The target was aminodeoxychorismate synthase component 2, from bacteria.

Target sequence: MLLIIDNYDSFTYNLVEYLRVLGEEIEVVRNDAPVSSVEPGRYRGIVLSPGPSGPENSGITLDVIEKASGTPLLGVCLGMQAMVYAFGGRVARAARVMHGKVDRVRHSGDALFRGVPEEFDAVRYHSLAAMENSLPDCLEVTARASDGEIMAVRHRTRRAWGVQFHPESYLTEHGLTILGNFIGGCI

Starting binder sequence: KTYRLQLELTPTKDKDGNDMYLVRMIIFDENGEVKFRVQWNNPPPDEEEILKIARFGLKFIKYL

This is the structural model for those sequences.
């Protein structure tokens, strides 16, 4: 069973449907639920959803990241930004605001991208980005867009990954493969 | 098994009053049960965009 922290994304259930197709049972908890109701050890992994707010206003998402130190994490869009923020990095306005634009992403061969071409198209929906000059030492950049923006990170020692793009969109190539790599390969 | 792929397009507006569509892609089995359902809020799709969505739906059938 996977836990999804729903940050009130307008179409959160696309991510649920993608993960269900990959064979997972899903529990959804909204980010305004009590953090005491979240027991990370009950789940194979935790997925932090996209959402409209900045990472500092993501409800219990930051607390879940801290509480889930032994549980695999995947942060998507806002969820990646919340991971960066929780580990001491800065998230600020992106150089380019993206409203559903397809861009070329290049990855470094991380386990999350096993079986994914080195370059692939992904859709970007974000006004905020992780600031590279403040990225904490515990995080490693694993993918970038054509403009150099950070598109994926992993924690060097913890089973935690983040992607800025949306694997749950038909505009993102290999989204099922990426999510499948989290479920099966990144455990 | 036989599957049915359905695209539903519902006209809507964004917060600024621009034309948009709620696009639902639904896969049914031969008994009419929903096996997969996703949705997006898109600008009005052209023929190429509709074909991308349909091709995407075909990729999911192998997981059902």
């Amino acid at each position: 069973m996977l836990l999804i922290i729903d940050n009130y994304d307008s179409f959160t259930y696309n991510l649920v449907e993608y993960l269900r197709v990959l064979g997972e049972e899903i529990e959804v908890v909204r980010n305004d639920a009590p953090v005491s109701s979240v027991e990370p050890g009950r789940y194979r992994g935790i997925v932090l959803s996209p959402g409209p707010s900045g990472p500092e206003n993501s409800g219990i998402t930051l607390d879940v990241i801290e509480k889930a130190s032994g549980t695999p994490l995947l942060g998507v869009c806002l969820g990646m930004q919340a991971m960066v923020y929780a580990f001491g990095g800065r998230v600020a306005r992106a150089a380019r605001v993206m409203h559903g634009k397809v861009d070329r992403v290049r990855h470094s061969g991380d386990a999350l991208f096993r079986g994914v071409p080195e370059e692939f198209d992904a859709v970007r929906y974000h006004s905020l980005a992780a600031m590279e000059n403040s990225l904490p030492d515990c995080l490693e950049v694993t993918a970038r867009a054509s403009d150099g923006e950070i598109m994926a990170v992993r924690h060097r020692t913890r089973r935690a990954w983040g992607v800025q793009f949306h694997p749950e969109s038909y505009l993102t190539e290999h989204g099922l493969t990426i999510l499948g790599n989290f479920i099966g390969g990144c455990i | 098994k036989t599957y049915r792929l359905q695209l539903e397009l519902t006209p809507t507006k964004d917060k600024d009053g621009n034309d948009m569509y709620l696009v639902r892609m639904i896969i049914f089995d031969e008994n009419g049960e929903v096996k997969f359902r996703v949705q997006w809020n898109n600008p009005p799709p052209d023929e190429e965009e509709i074909l991308k969505i349909a091709r995407f739906g075909l990729k999911f059938i192998k997981y059902l």

All structures and outcomes described here are predictions from a structural model, and none was verified by measurement.

## Mutant 1: L22I

Swapping leucine for isoleucine at position 22, on the binder's second strand, left predicted binding unchanged. The leucine had rested against target F11, whereas the isoleucine, which branches closer to the backbone, made no consistent contact with the target. That hydrophobic contact therefore seemed to contribute little. The starting design remained the parent, the best design so far and the basis for the next mutant.

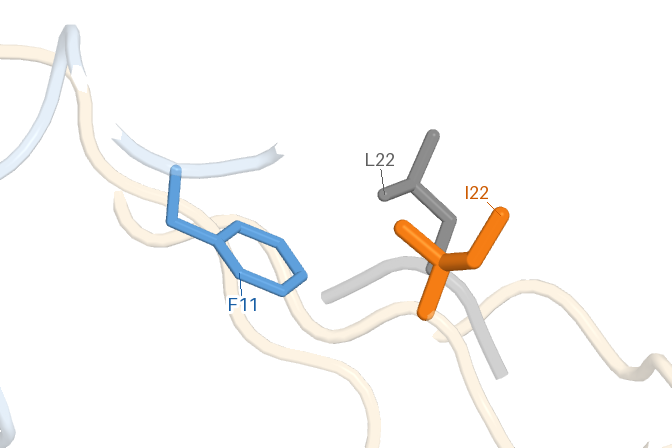
Binder swap L22I beside target F11, with the old side chain in gray, the new one in orange and the target residue in blue. Here and below, any dashes link polar atoms that lie close in one sampled model; the text goes by what most predictions agree on, which may be fewer bonds.

## Mutant 2: F36E/L64I

F36E on the binder's third strand, combined with L64I at its C-terminus, ranked lower than the parent. Binder F36 had lain across target helix residues E17, Y18 and V21, while binder L64 only grazed V21. The mutant could not be placed on the target with confidence, so its contacts were unknown. A glutamate would remove the ring's nonpolar surface and put a negative charge near target E17, which made F36E the likelier cause, although the swaps were not tested separately. Neither was kept.

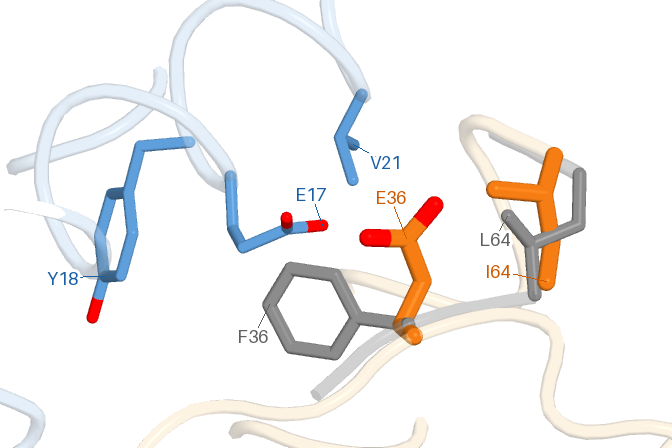
Binder swaps F36E/L64I with target E17, Y18 and V21.

## Mutant 3: W40V/I53T

Pairing W40V on the third strand with I53T in the binder's helix brought a large predicted loss. In the parent, both residues pressed against Y170 in a target loop. No reliable binding geometry emerged for the mutant. Valine is much smaller than tryptophan, and threonine is smaller and more polar than isoleucine, so together they probably stripped away much of the nonpolar surface around that tyrosine. The parent was retained.

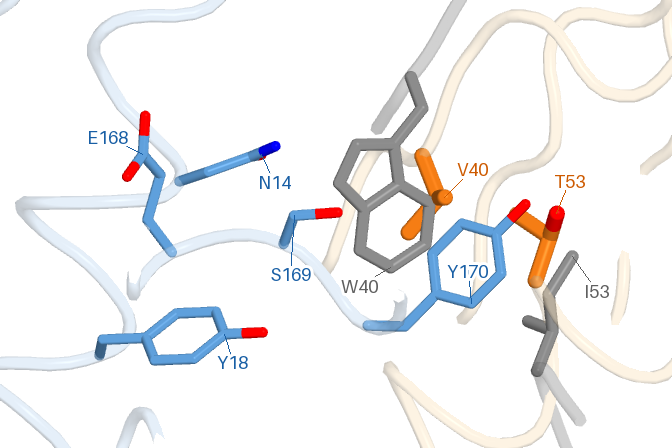
The W40V/I53T mutant laid onto the parent's pose, with target N14, Y18, E168, S169 and Y170.

## Mutant 4: N42I/F56M

With N42I on the third strand and F56M in the helix, predicted binding improved. Binder N42 had formed a hydrogen bond to target Y170, and the isoleucine replaced it with nonpolar contact. Binder F56 had sat against target Y18 and Y170, which the methionine only brushed, and binder F60 lost its contact with target V21.

Because the helix contacts became lighter, a plausible reading was that Y170 was better served by a hydrophobic neighbor at position 42. Relief of crowding at position 56 could also have helped, and neither swap could be credited alone. N42I/F56M became the parent.

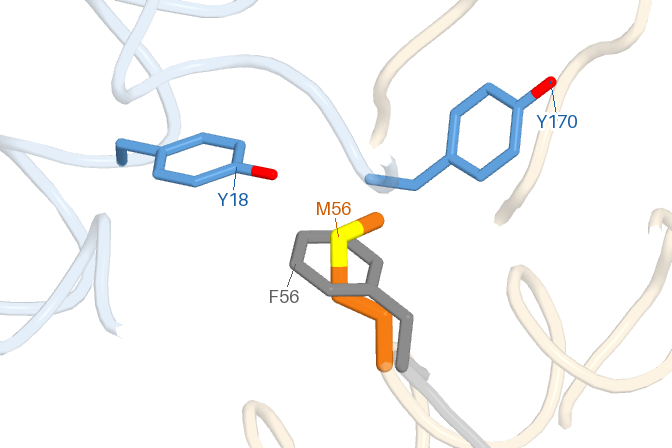
Binder swap F56M with target Y18 and Y170.

## Mutant 5: W40F/I42G

The calculation disfavored W40F/I42G, both on the third strand. Binder W40 had reached target F11 and Y170, but the smaller phenylalanine kept only Y170. Glycine, having no side chain, gave up the contact between binder I42 and that same tyrosine. Elsewhere, binder E49 lost its hydrogen bond to Y170, while binder M56 settled against target Y18. Thinner coverage of Y170 probably explained the loss, and glycine may also have loosened the strand. Both swaps were dropped.

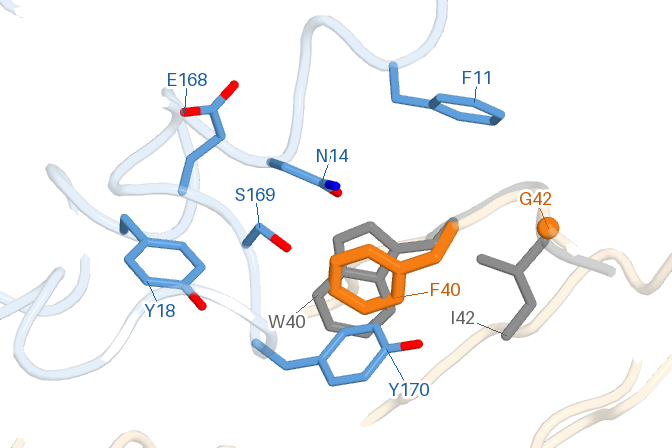
Binder swaps W40F/I42G with target F11, N14, Y18, E168, S169 and Y170.

## Mutant 6: F36M/N41P

F36M/N41P, also on the third strand, ranked about level with the parent. Methionine preserved the contacts of binder F36 with target E17 and V21 but did not reach Y18. Proline sat more closely against target F11 than binder N41 had. In addition, binder W40 gained a hydrogen bond to the backbone of target E168, and binder M56 engaged target Y18 and L176. These gains may have offset the missing ring, or each change may have mattered little. The parent stayed as it was.

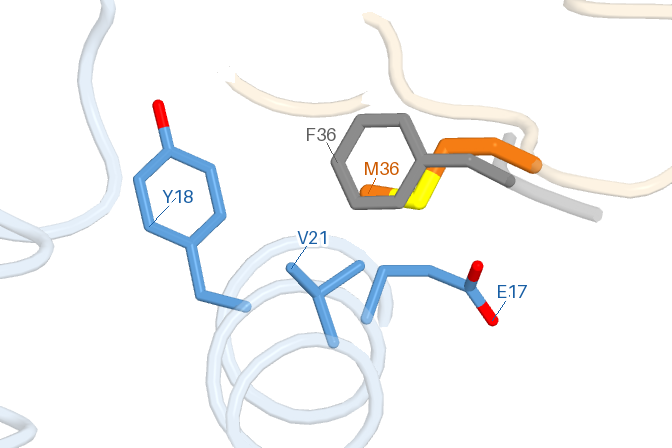
Binder swap F36M with target E17, Y18 and V21.

## Mutant 7: V38H/Y63W

Predicted binding was sharply reduced by V38H on the third strand together with Y63W near the end of the helix. Binder V38 had nestled among target N14, E17 and Y18, and binder Y63 had covered a hydrophobic patch formed by target V21, L22 and L176. The mutant's placement was too uncertain to read contacts from. Both swaps added bulk where the parent already met the target, and histidine added polarity too, so poor fit at either site was plausible. Neither was carried forward.

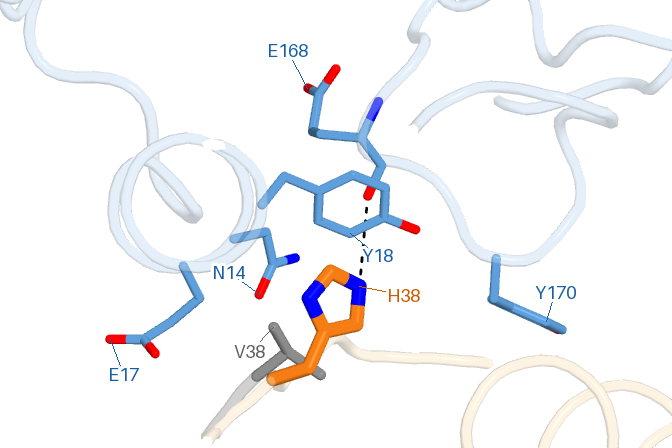
Binder swap V38H with target N14, E17, Y18, E168 and Y170.

## Mutant 8: F60I

The single helix swap F60I gave a predicted gain. Binder F60 had contacted target Y18 and L176. Isoleucine kept L176 and exchanged Y18 for target V21, while binder M56, one helical turn away, closed in on Y18. A compact aliphatic side chain appeared to suit the valine and leucine surface better than a ring did, and it may have left room for the methionine. F60I joined N42I/F56M in the parent.

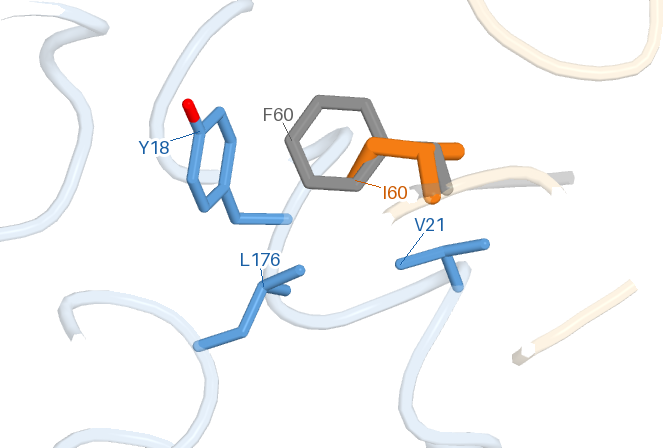
Binder swap F60I with target Y18, V21 and L176.

## Mutant 9: F36M/V38L

The third-strand pair F36M/V38L ranked far lower than the parent. Each new side chain kept its predecessor's target partners: E17, Y18 and V21 for position 36, and N14, E17 and Y18 for position 38. The differences lay elsewhere, as binder M56 lost target Y18, binder I60 lost target L176, and binder Q39 picked up target Y13.

Since F36M had been tolerated alongside N41P, albeit in an earlier parent, suspicion fell mainly on V38L. The longer leucine may have shifted how the binder's helix met the target. The pair was discarded.

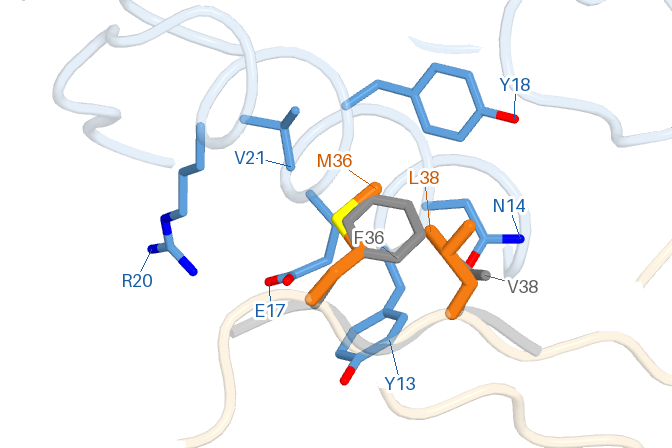
Binder swaps F36M/V38L with target Y13, N14, E17, Y18, R20 and V21.

## Mutant 10: V38L/Q39G

A large predicted loss followed when V38L was combined with the neighboring Q39G. Leucine still met target N14, E17 and Y18, and glycine preserved the backbone hydrogen bond from binder position 39 to N14, so the contacts did not explain the result. The two V38L mutants together suggested a preference for valine, which is compact and well suited to a strand, although glycine's flexibility could have contributed here. The parent was kept.

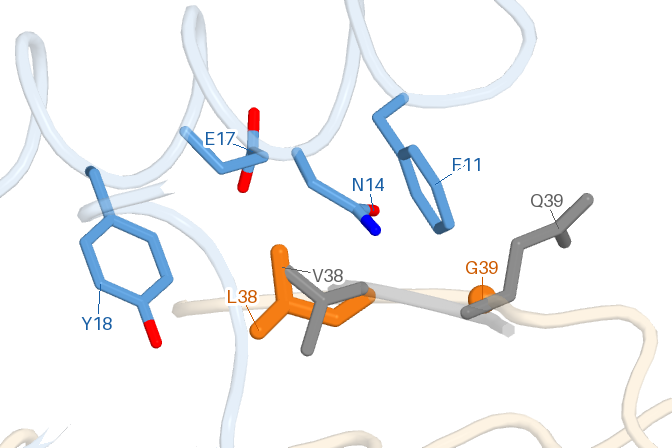
Binder swaps V38L/Q39G with target F11, N14, E17 and Y18.

## Mutant 11: I42V/I60R

I42V on the third strand, with I60R in the helix, was strongly disfavored by the calculation. In this parent, binder I42 only skimmed target Y170, whereas binder I60 rested on target V21 and L176. The model found no dependable arrangement for the mutant complex. Trimming a lightly engaged isoleucine was a modest change, so the more probable cause was arginine, whose long, charged side chain would be costly to bury against nonpolar residues. Neither swap was retained.

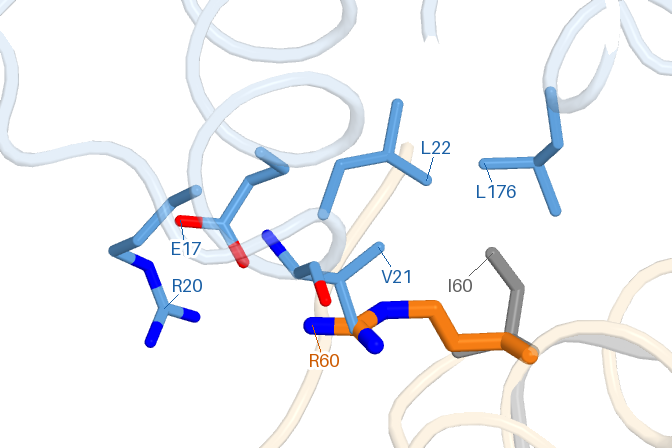
Binder swap I60R, with the mutant laid onto the parent's pose beside target E17, R20, V21, L22 and L176.

## Mutant 12: N41E/L64V

Predicted binding was essentially unchanged by N41E on the third strand and L64V at the C-terminus. Glutamate, like the asparagine before it, made only glancing contact with target F11. Binder L64 had leaned on target V21 in this parent, and the shorter valine scarcely reached it. Tolerance of a new charge at one site and a smaller side chain at the other suggested that both were peripheral. The swaps were not adopted.

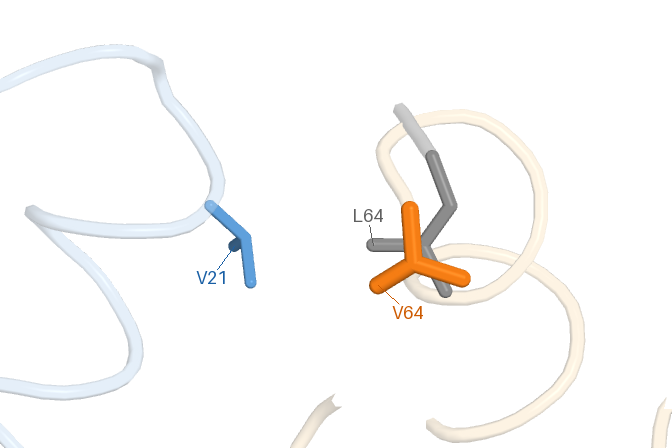
Binder swap L64V with target V21.

## Mutant 13: I42Y/M56H

The calculation favored I42Y on the third strand combined with M56H in the helix. Where binder I42 had only brushed target Y170, tyrosine reached target G100, V123, Y125, Y170 and L171 and formed a hydrogen bond to S169. Histidine kept the methionine's contacts with target Y18 and Y170 and added a hydrogen bond to Y18. Around them, binder W40 gained a hydrogen bond to the backbone of target E168, binder P43 met target G100, and binder E49 met target L171.

Both new side chains offered a ring with a polar group, which probably suited surfaces that mix nonpolar area with hydroxyls. The contacts changed most at position 42, but each swap's share of the gain was not isolated. The new parent carried Y42, H56 and I60.

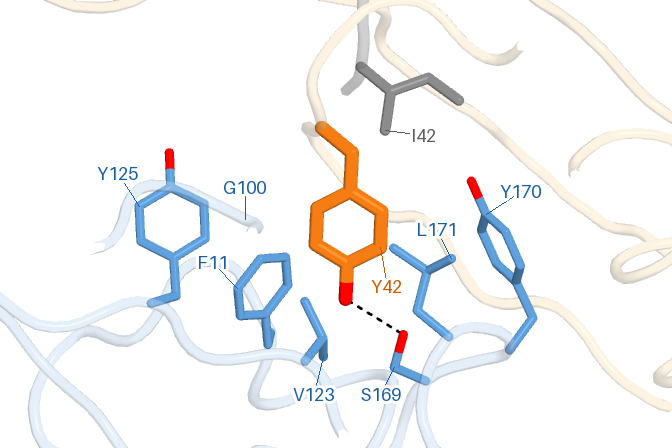
Binder swap I42Y with target F11, G100, V123, Y125, S169, Y170 and L171.

## Mutant 14: D14K/F36L

Combining D14K on the binder's first strand with F36L on its third greatly reduced predicted binding. Binder D14 had been in faint contact with target H99, and lysine found no stable partner. Leucine at position 36 held target E17 and Y18 but lost V21. Binder I60 gained target Y18, but binder Y42 lost target G100 and V123, and binder P43 also lost G100. Either the charge reversal near H99 or the reduced coverage of the target helix could have unseated this part of the interface. The parent was unchanged.

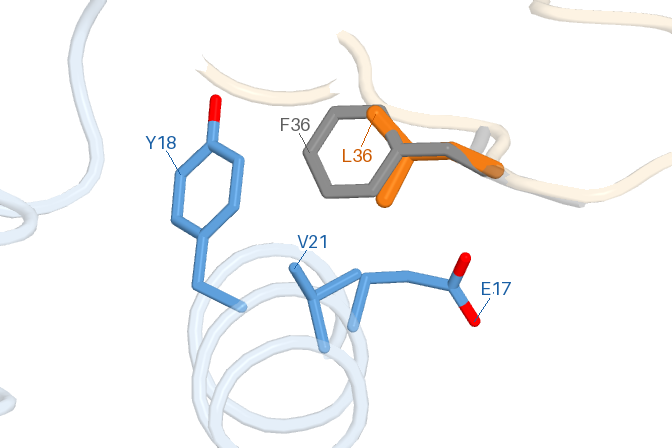
Binder swap F36L with target E17, Y18 and V21.

## Mutant 15: P45L

P45L, in the loop between the binder's third strand and its helix, ranked lower. The proline had made no lasting target contact. Leucine just reached target Y170, while binder E49 lost its contact with target L171. Proline restricts the backbone, so it may have helped indirectly by holding the loop and the nearby helix in position. P45 was retained.

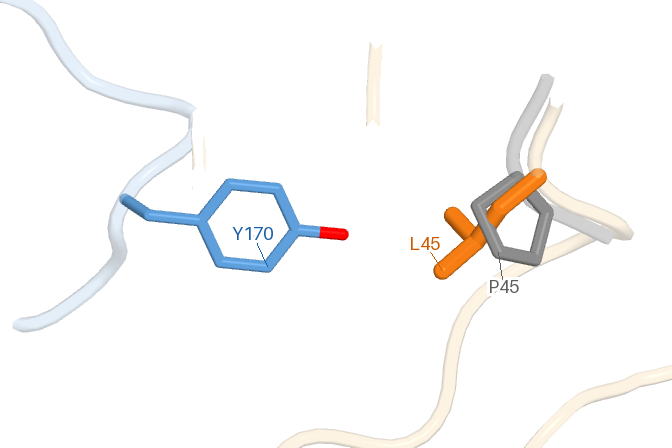
Binder swap P45L with target Y170.

## Mutant 16: F36A/Y42F

The third-strand swaps F36A/Y42F produced a large predicted loss. Alanine only grazed target E17 and V21, where binder F36 had covered both along with Y18. Phenylalanine at position 42 lacked the hydroxyl for bonding to target S169 and kept only Y170 of the tyrosine's partners. Binder W40 also lost target E168 and S169, and binder V38 lost target E17. New contacts from binder Q39, K52 and L64 to target Y13, Y170 and V21, respectively, did not compensate. The strand probably lost its grip at both ends, though the swaps' effects could not be separated. Neither was kept.

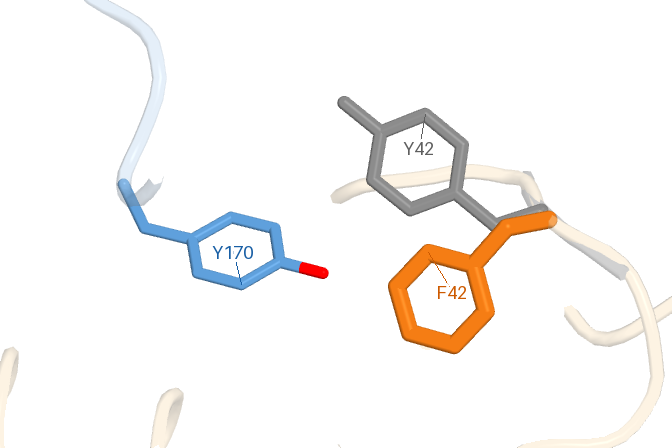
Binder swap Y42F beside target Y170, with the parent laid onto the mutant's pose.

## The final design and what the predictions favored

The best design overall was mutant 13, which differed from the start by N42Y/F56H/F60I. It ranked far higher than the starting design, and its interface was predicted with confidence.

Final binder sequence: KTYRLQLELTPTKDKDGNDMYLVRMIIFDENGEVKFRVQWNYPPPDEEEILKIARHGLKIIKYL

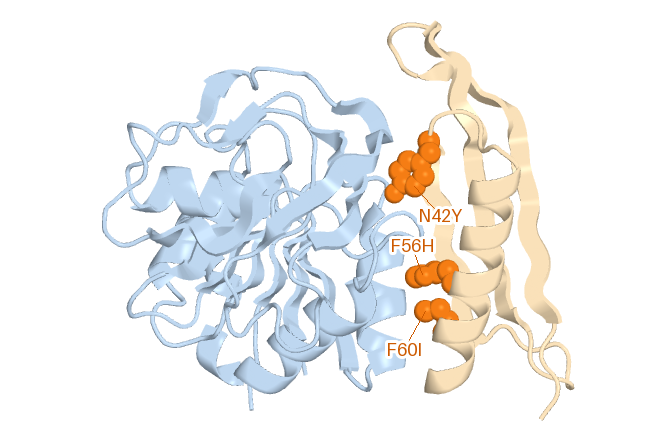
The whole final complex, with the target in pale blue, the binder in pale orange and the side chains changed by N42Y/F56H/F60I as orange spheres.

The predictions favored a binder whose third strand and helix together covered two target regions: the helix bearing N14, E17, Y18 and V21, and the loop from E168 to L171. Along the target helix, they favored a large hydrophobic residue at binder position 36, most consistently phenylalanine, and a compact valine at 38, with backbone hydrogen bonds from binder R37 and Q39 to target E17 and N14. At the loop, they favored tryptophan at 40 and isoleucine at 53 against target Y170, and a tyrosine at 42 that bonded to target S169 and reached G100, V123 and Y125.

On the binder's helix, the preferred combination had E49 hydrogen bonded to target Y170, histidine at 56 bonded to target Y18, aliphatic isoleucine at 60 against target L176, and tyrosine at 63 over target V21, L22 and L176. Proline was favored at loop position 45, while binder positions 22, 41 and 64 appeared more permissive.

The predictions argued against charge at binder positions 36 and 60, extra bulk at 38 and 63, leucine or alanine at 36, smaller residues at 40 and 53, and removal of the hydroxyl at 42. These cautions all came from paired swaps, so each was an inference about the individual position.